Design review of a minibinder for an Actinomycetes TIM-barrel domain-containing protein

A tryptophan stands out among the leucines and valines that line this site. The target is a TIM-barrel domain-containing protein from Actinomycetes, and the sequence here may cover just one of its domains. All structures and binding effects below are model predictions, and experiments might show otherwise.

Target sequence: MPYLHQLGVDAARTGIPLLRPMALEFPDDPAVAYLDRQYMLGPSLLVAPVMSASGEVEFYLPDGEWTSLLSGEHVTGGRWRRENHGFETLPLYVRPGAVLAWGAREDRPDYDYLDGLELRVFPGGSGTREVVVTTPDGRSETFEVDLDTASD

Starting binder: SASVRLLRNMNEEQALEFLDQVFEEEFDRQVREGGLSEEERPEYRRFMDEEKRRIVRVIERHFERNQ

A model of the two together, with the target as the first chain:
Amino acid sequence: MPYLHQLGVDAARTGIPLLRPMALEFPDDPAVAYLDRQYMLGPSLLVAPVMSASGEVEFYLPDGEWTSLLSGEHVTGGRWRRENHGFETLPLYVRPGAVLAWGAREDRPDYDYLDGLELRVFPGGSGTREVVVTTPDGRSETFEVDLDTASD
Amino acid sequence: SASVRLLRNMNEEQALEFLDQVFEEEFDRQVREGGLSEEERPEYRRFMDEEKRRIVRVIERHFERNQ
């Protein structure tokens, strides 16, 4: 597979985009206004499809501390990056301040399914964020997370 | 109540759970804000599941190579 470009193209088949233009998620960053070779998957995951046979990809990370979903490496944004990816891989970066809901167990009673839940925060965010946690049966709870006070 | 902690390390289970969370949030957003009608939901879910499987394979292969 020379590339995983289908995320953006296949979304157009349904008429509802899965990948968002960078400008939608970063409206105040003029560096991203015309970027068309990278996308946000939802509000939190940056995806840069590899389009060359050599596996080389260049992509822009907006300001802040980003985290590689694959390696866990913390990377300073505000700059372009160049990476080389072998067959069937690509850049995947988590936005500063994204929140992972961890520990919701599917085998708990429904009324206790949030007991033991941890909200794990990727570094570099600020302000308050709402996090929606959905159980496998489709029920949802909303939490407010103050990113300015998140600690170890 | 939920506890809030900084993410220190990324392992495969966390990466896969985060990916699942991203896709579910996007589906919910499309229902709420993006005009995804009831008639469109099954096809959109199937499309999302296909794309998610592609990225799941990327994550799984990365961790196999590095473990």

The binder has 67 residues, forming a short strand and two helices. The strand pairs with the target's backbone around Leu119 and Val121. The first helix runs from the target's Trp102 across Leu100 and Leu41 toward Arg20, and the second reaches the target's Leu70 and Glu88. Every change is made in the binder, and each mutant is compared with the template, meaning the best design so far.

1. Relative to the template, alanine in place of Arg5 makes the binder a far poorer predicted binder of the target. This strand residue pairs backbones with the target's Leu119 and Val121 and hydrogen-bonds to the backbone of its Asp152. The mutant has no reliable pose. Alanine keeps the backbone groups needed for pairing, so the long, charged side chain probably matters too.

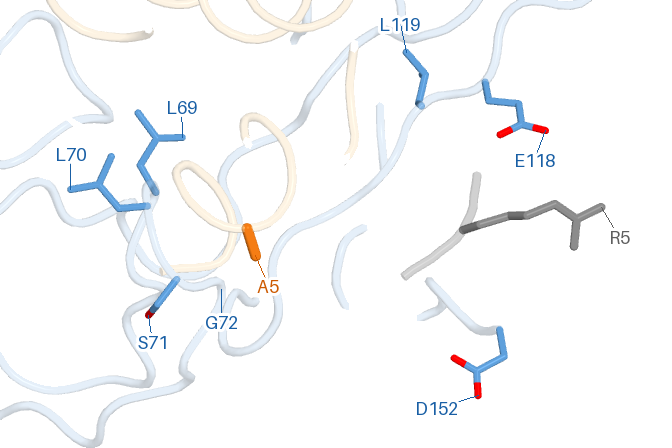
Alanine in place of Arg5, laid onto the template's pose near the target's Glu118, Leu119 and Asp152, with the old side chain gray, the new one orange and target residues blue. Throughout, dashed lines are the polar contacts of just the one model drawn; the text counts only contacts that most of the models share.

2. According to the prediction, serine in place of Arg5 makes the binder much worse at holding the target. Again the model cannot place it with confidence. Serine can form hydrogen bonds but, like alanine, lacks arginine's reach and charge, which plausibly suit a position near the target's acidic Glu118 and Asp152.

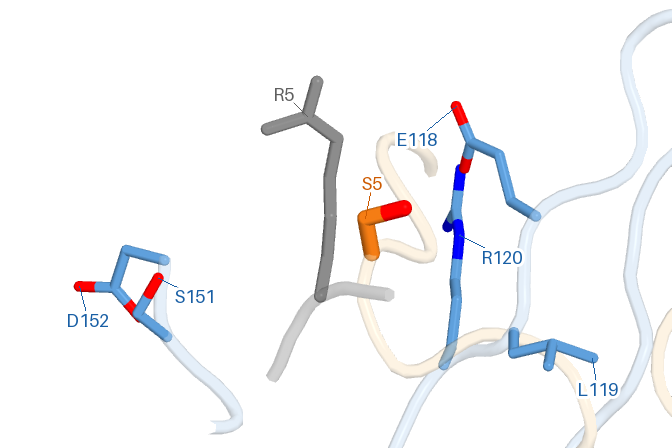
Serine in place of Arg5, laid onto the template's pose near the target's Glu118, Arg120 and Asp152.

3. Predicted affinity with glutamate in place of Ser3, histidine in place of Gln14, arginine in place of Glu25 and proline in place of Glu51 turns out far lower. In the template, Ser3 pairs with the target's Leu117 and Leu119, Gln14 rests against its Leu100 and Trp102, Glu25 only grazes the target and Glu51 has no lasting contact. No dependable pose emerges. Proline could disrupt the second helix, but no single change can be blamed.

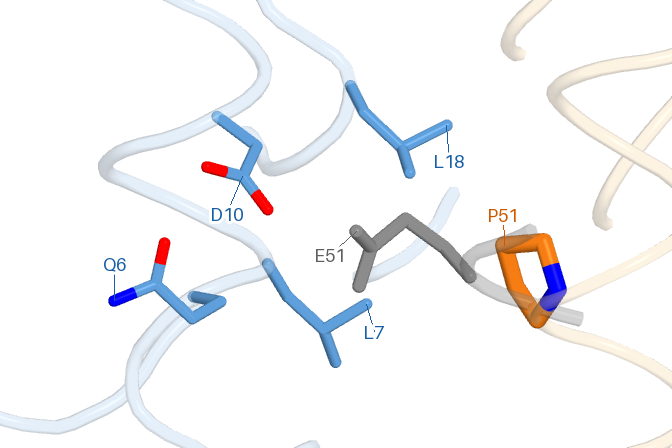
Proline in place of Glu51, laid onto the template's pose near the target's Gln6, Leu7, Asp10 and Leu18.

4. Phenylalanine in place of Gln14, lysine in place of Leu36, tyrosine in place of Arg54 and phenylalanine in place of His62 give a far poorer binder in the model. Its placement is uncertain. Leu36 had touched the target's Ile16, and His62 had hydrogen-bonded to the backbone of the target's Leu70, which a phenylalanine ring cannot do. Arg54 had no regular partner. The four effects cannot be separated here.

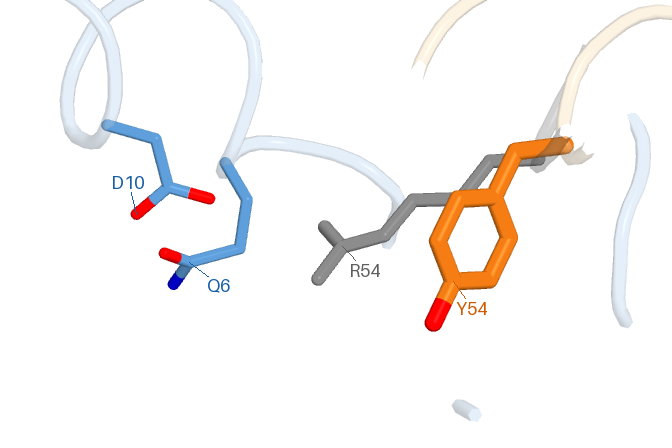
Tyrosine in place of Arg54, laid onto the template's pose near the target's Gln6 and Asp10.

5. By prediction, isoleucine in place of Glu51 leaves the binder much worse at holding the target. No trustworthy pose is found. Since Glu51 makes no consistent contact in the template, the contacts do not explain the loss. Isoleucine and the earlier proline both suit a helix less well than glutamate, which might contribute.

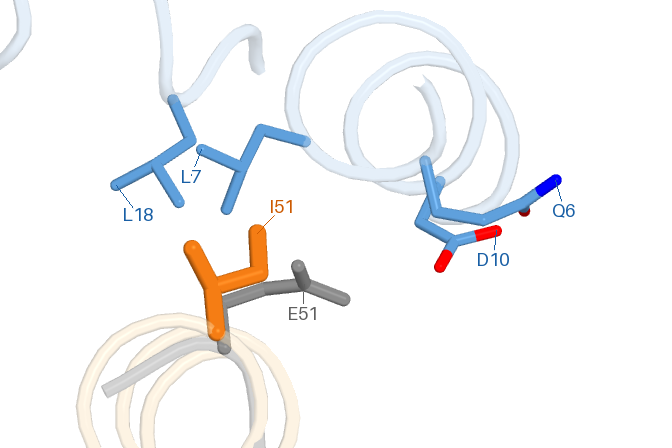
Isoleucine in place of Glu51, laid onto the template's pose near the target's Gln6, Leu7, Asp10 and Leu18.

6. Computed affinity with tyrosine in place of Gln14 comes out far lower. The glutamine, early in the first helix, lies against the target's Leu100 and Trp102. An aromatic ring might seem a natural partner for them, yet the mutant has no settled pose, so there are no new contacts to say why.

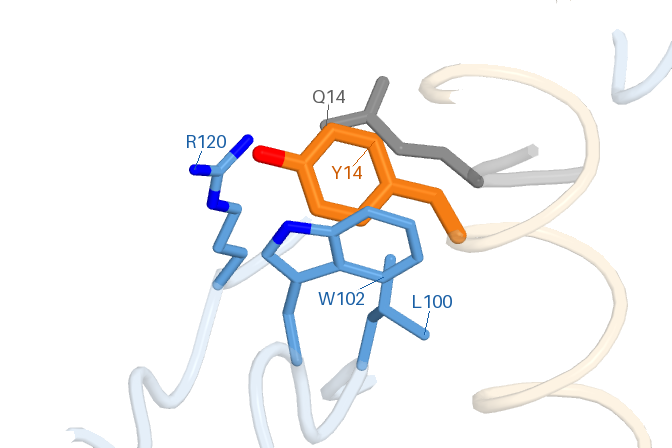
Tyrosine in place of Gln14, laid onto the template's pose near the target's Leu100, Trp102 and Arg120.

7. Relative to the template, tyrosine in place of Gly34 yields a better predicted binder. The glycine, at the end of the first helix, has no lasting contact, whereas the tyrosine leans against Ile16 in a target loop. Covering that hydrophobic side chain with a ring is a likely source of the gain. This mutant becomes the template.

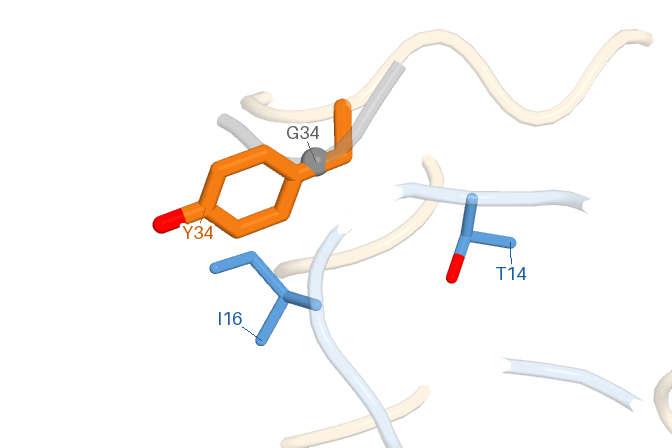
Tyrosine in place of Gly34, with the target's Thr14 and Ile16.

8. According to the prediction, proline in place of Val22, histidine in place of Gln30, leucine in place of Phe47 and glutamine in place of Arg54 make the binder far worse at holding the target. It docks differently. Position 22 moves from the target's Leu41 to its Leu18, position 30 loses a hydrogen bond to the target's Ile16 backbone, and position 47 leaves the target's Leu18. Position 54 trades the target's Tyr3 for its Phe87 to Leu90 stretch. A mid-helix proline is a suspect, but is not tested alone.

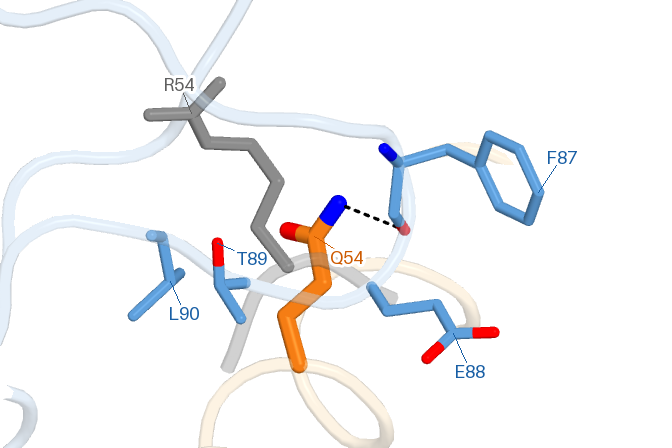
Glutamine in place of Arg54, with the old binder laid onto the new pose beside the target's Phe87, Glu88, Thr89 and Leu90.

9. Predicted affinity with glutamate in place of Phe47 turns out higher. In the second helix, the phenylalanine touches the target's Leu18, while the glutamate touches the target's Leu7 and forms no salt bridge. That exchange does not readily explain the gain, though it suggests the ring is dispensable. The change joins Tyr34 in the template.

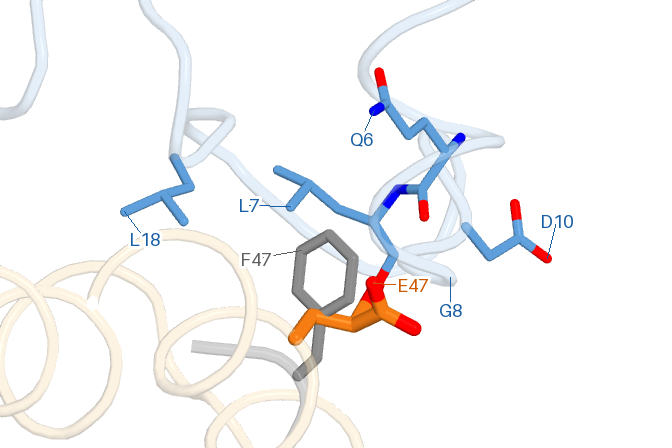
Glutamate in place of Phe47, with the target's Gln6, Leu7, Asp10 and Leu18.

10. Against the template, proline in place of Gln14 gives a far poorer predicted binder. The pose shifts, and position 14 leaves the target's Leu100 and Trp102, merely brushing its Pro109. Proline lacks the backbone hydrogen used in helical bonding and may distort the helix where it meets the target.

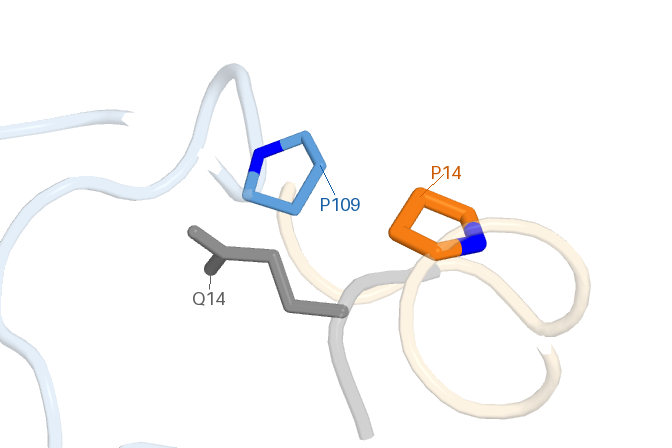
Proline in place of Gln14, with the old binder laid onto the new pose near the target's Pro109.

11. In the model, arginine in place of Ser3, arginine in place of Glu24, asparagine in place of Arg61 and arginine in place of Glu64 make the binder better at holding the target. Arg3 keeps the backbone pairing with the target's Leu117 and Leu119. Asn61 hydrogen-bonds to the target's Glu88, replacing a salt bridge. Arg24 just grazes the target's Thr134, and position 64 stays out of contact. Elsewhere, Gln14 gains a hydrogen bond to the target's Arg120, and Glu47 leaves the target's Leu7. Added positive charge may suit this acidic target, but no change can be credited alone. All four enter the template.

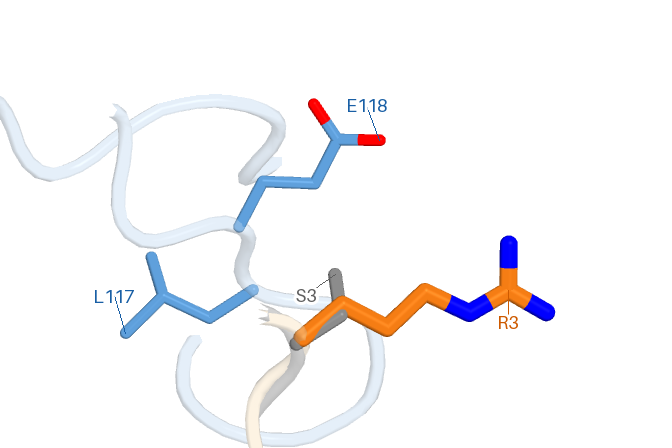
Arginine in place of Ser3, with the target's Leu117 and Glu118.

12. Computed affinity with alanine in place of Leu6, glutamine in place of Leu7, alanine in place of Gln21 and alanine in place of Pro42 is far lower. Ala6 loses the target's Pro123 and the backbone bond to its Ser151. Gln7 keeps the target's Val121 and Phe122 but loses its Arg120. Ala21 gives up hydrogen bonds to the backbone of the target's Val99 and Ala101, while position 42 remains out of contact. The binder's Arg8 also loses its salt bridge to the target's Asp152. A few contacts form elsewhere, apparently without compensating.

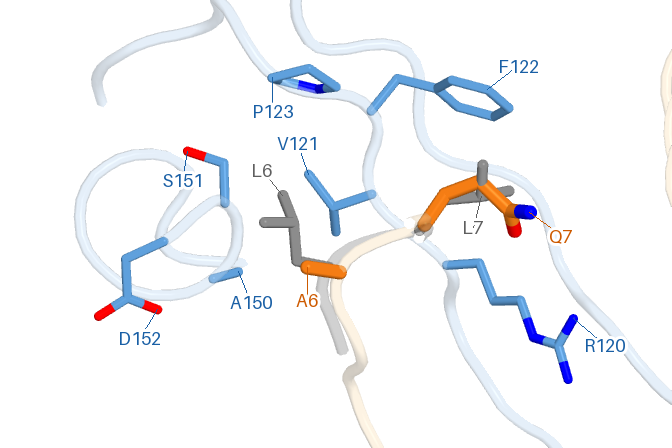
Glutamine in place of Leu7 and alanine in place of Leu6, with the target's Arg120 to Pro123 and Ala150 to Asp152.

13. Relative to the template, valine in place of Ala2 makes a roughly equivalent predicted binder. Both residues, just before the strand, sit against the target's Leu117, Leu119 and Phe143. The larger side chain fits but finds no new partner, and the template keeps alanine.

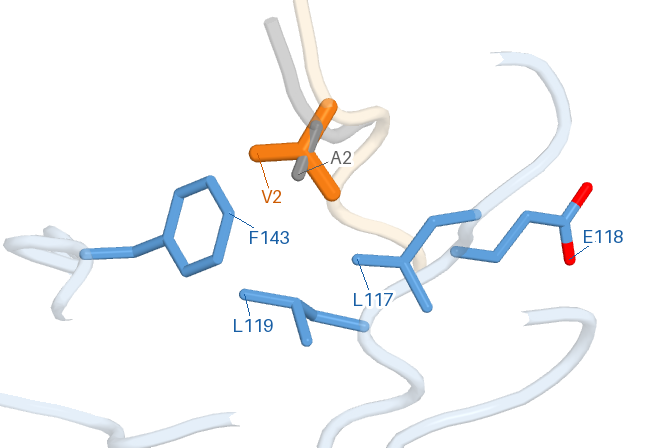
Valine in place of Ala2, with the target's Leu117, Leu119 and Phe143.

14. According to the prediction, alanine in place of Gln21 makes the binder much worse at holding the target. From the first helix, the glutamine hydrogen-bonds to the backbone of the target's Val99 and Ala101 and lies against its Leu100. Alanine hardly reaches this strand, and the binder's Gln14 also loses the target's Leu100 and Arg120, although some contacts form elsewhere. The amide appears to anchor the helix, and its removal could by itself account for the loss in mutant 12.

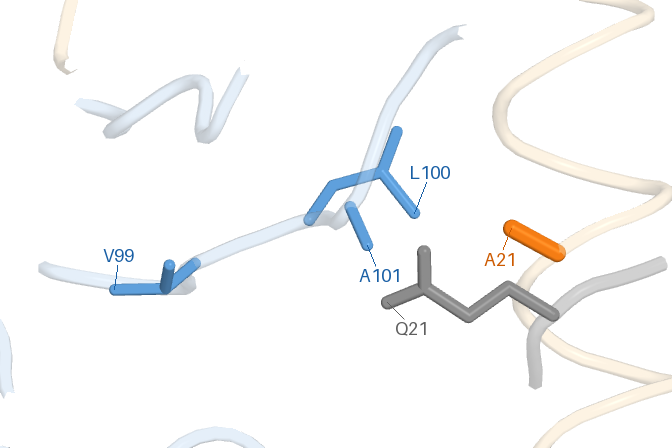
Alanine in place of Gln21, with the target's Val99, Leu100 and Ala101.

15. Predicted affinity with methionine in place of Leu6 turns out essentially unchanged. This strand position keeps its contact with the target's Pro123 and its backbone bond to the target's Ser151. The flexible methionine also reaches the target's Val121 and Ala150, without evident benefit. Leucine stays.

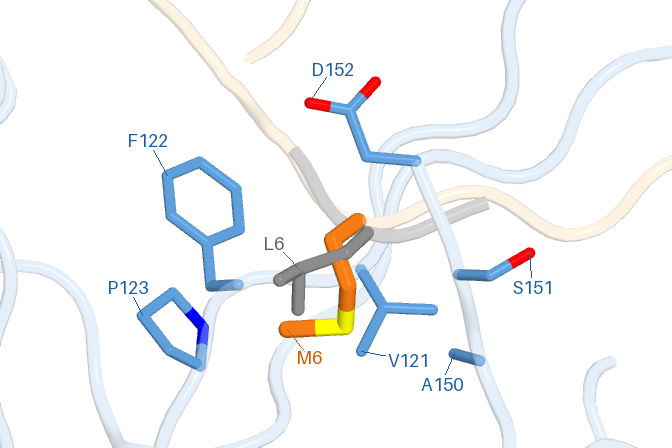
Methionine in place of Leu6, with the target's Val121, Pro123, Ala150 and Ser151.

16. Valine in place of Leu7 gives a binder the model finds about equivalent to the template. Just past the strand, either residue lies against the target's Arg120 and Phe122 and bonds to its Val121 backbone. The binder's Arg8 loses its salt bridge to the target's Asp152, so that pairing may be expendable. The change is not kept.

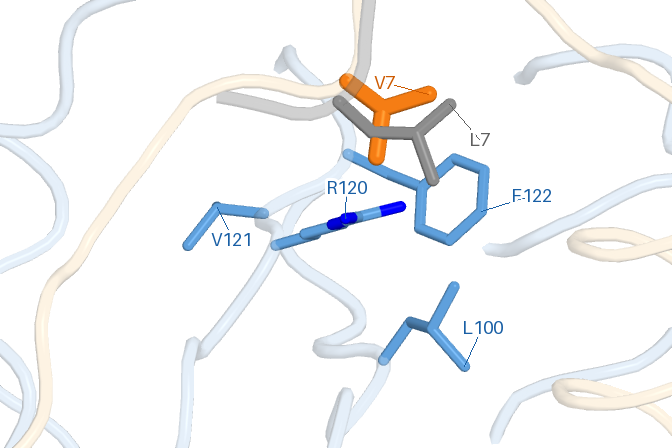
Valine in place of Leu7, with the target's Arg120, Val121 and Phe122.

17. By prediction, phenylalanine in place of Gln14 leaves the binder no better or worse at holding the target. The ring keeps contact with the target's Leu100 and Trp102 but cannot hydrogen-bond to its Arg120. An aromatic residue is therefore tolerated on this template. The contrast with tyrosine in mutant 6 could reflect the hydroxyl or the earlier template. Glutamine stays.

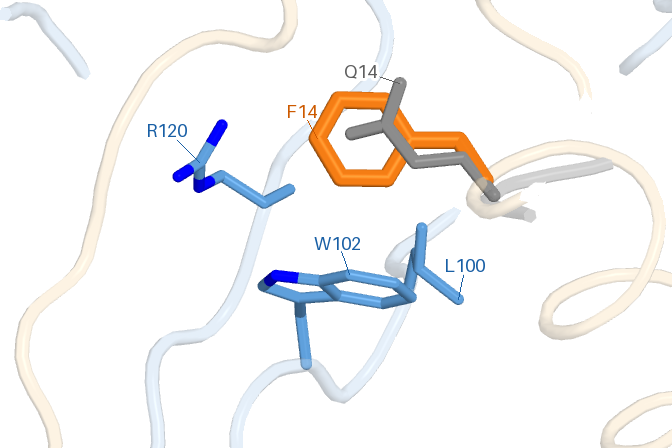
Phenylalanine in place of Gln14, with the target's Leu100, Trp102 and Arg120.

18. Computed affinity with glutamine in place of Glu40 is about the same. The glutamate, early in the second helix, touches the target's Arg13, whereas the glutamine has no persistent partner. The binder's Leu6 also loses its backbone bond to the target's Ser151. Neither contact seems essential, and the template stands.

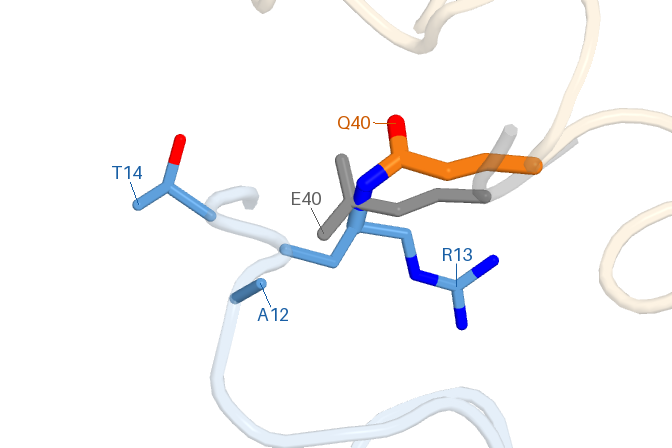
Glutamine in place of Glu40, with the target's Ala12, Arg13 and Thr14.

19. Relative to the template, isoleucine in place of Leu7 makes a comparable predicted binder. It preserves the contacts with the target's Arg120, Val121 and Phe122 and adds its Leu100, while the binder's Leu6 shifts from the target's Pro123 toward Val121 and Ala150. As with valine, another branched hydrophobic residue seems to serve equally well. Leucine is retained.

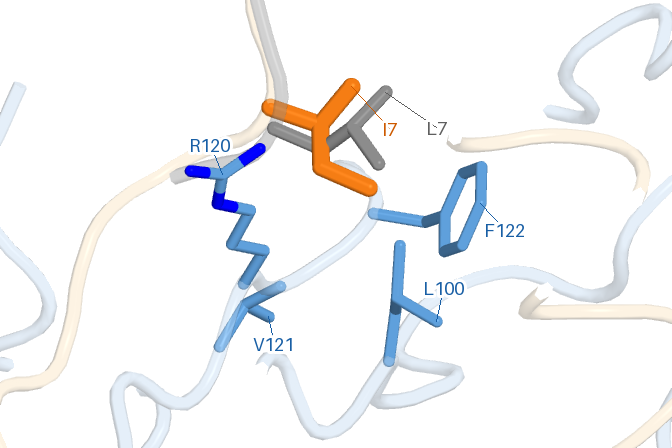
Isoleucine in place of Leu7, with the target's Leu100, Arg120, Val121 and Phe122.

The best design overall is mutant 11, which carries Arg3, Arg24, Tyr34, Glu47, Asn61 and Arg64. Its predicted binding is far better than that of the starting binder, and its interface is modelled with confidence.

Final binder: SARVRLLRNMNEEQALEFLDQVFREEFDRQVREYGLSEEERPEYRREMDEEKRRIVRVIENHFRRNQ

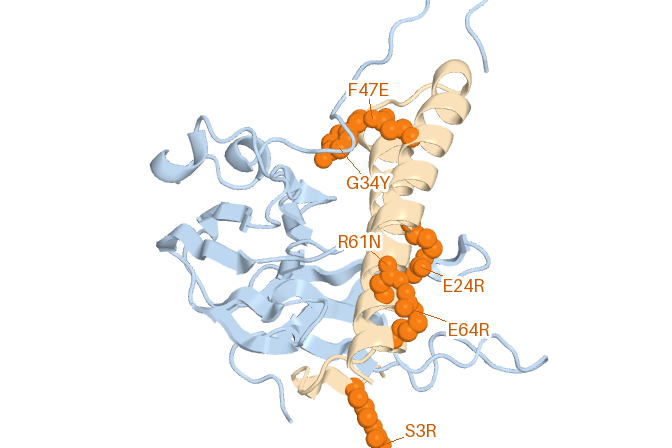
The final complex, with the target pale blue, the binder pale orange and side chains that differ from the start as orange spheres.

The predictions favor a binder that pairs a strand with the target's Leu117 to Val121 and keeps arginine at position 5, which in the final model forms a salt bridge with the target's Glu118. They also favor glutamine at 21, bonded to the backbone of the target's Val99 and Ala101, and tyrosine at 34, which covers the target's Ile16 and in the final model hydrogen-bonds to its Arg20.

Between these anchors, the binder's Phe18 sits among the target's Leu45, Leu69, Val94, Leu100 and Phe122, and its Ile55, Val58 and Ile59 cover the patch around the target's Leu70 and Leu92. These hydrophobic residues are never varied, so their value is inferred from the structure alone. Binder positions 2, 6 and 7 accept similar aliphatic residues without gain, and position 14 takes glutamine or, on the final template, phenylalanine. In the second helix, glutamate is preferred to phenylalanine at 47 and to isoleucine at 51, where it ends up hydrogen-bonded to the target's Tyr39.

The predictions argue against short side chains at 5 and 21 and against proline within the helices, and they call for caution with tyrosine at 14.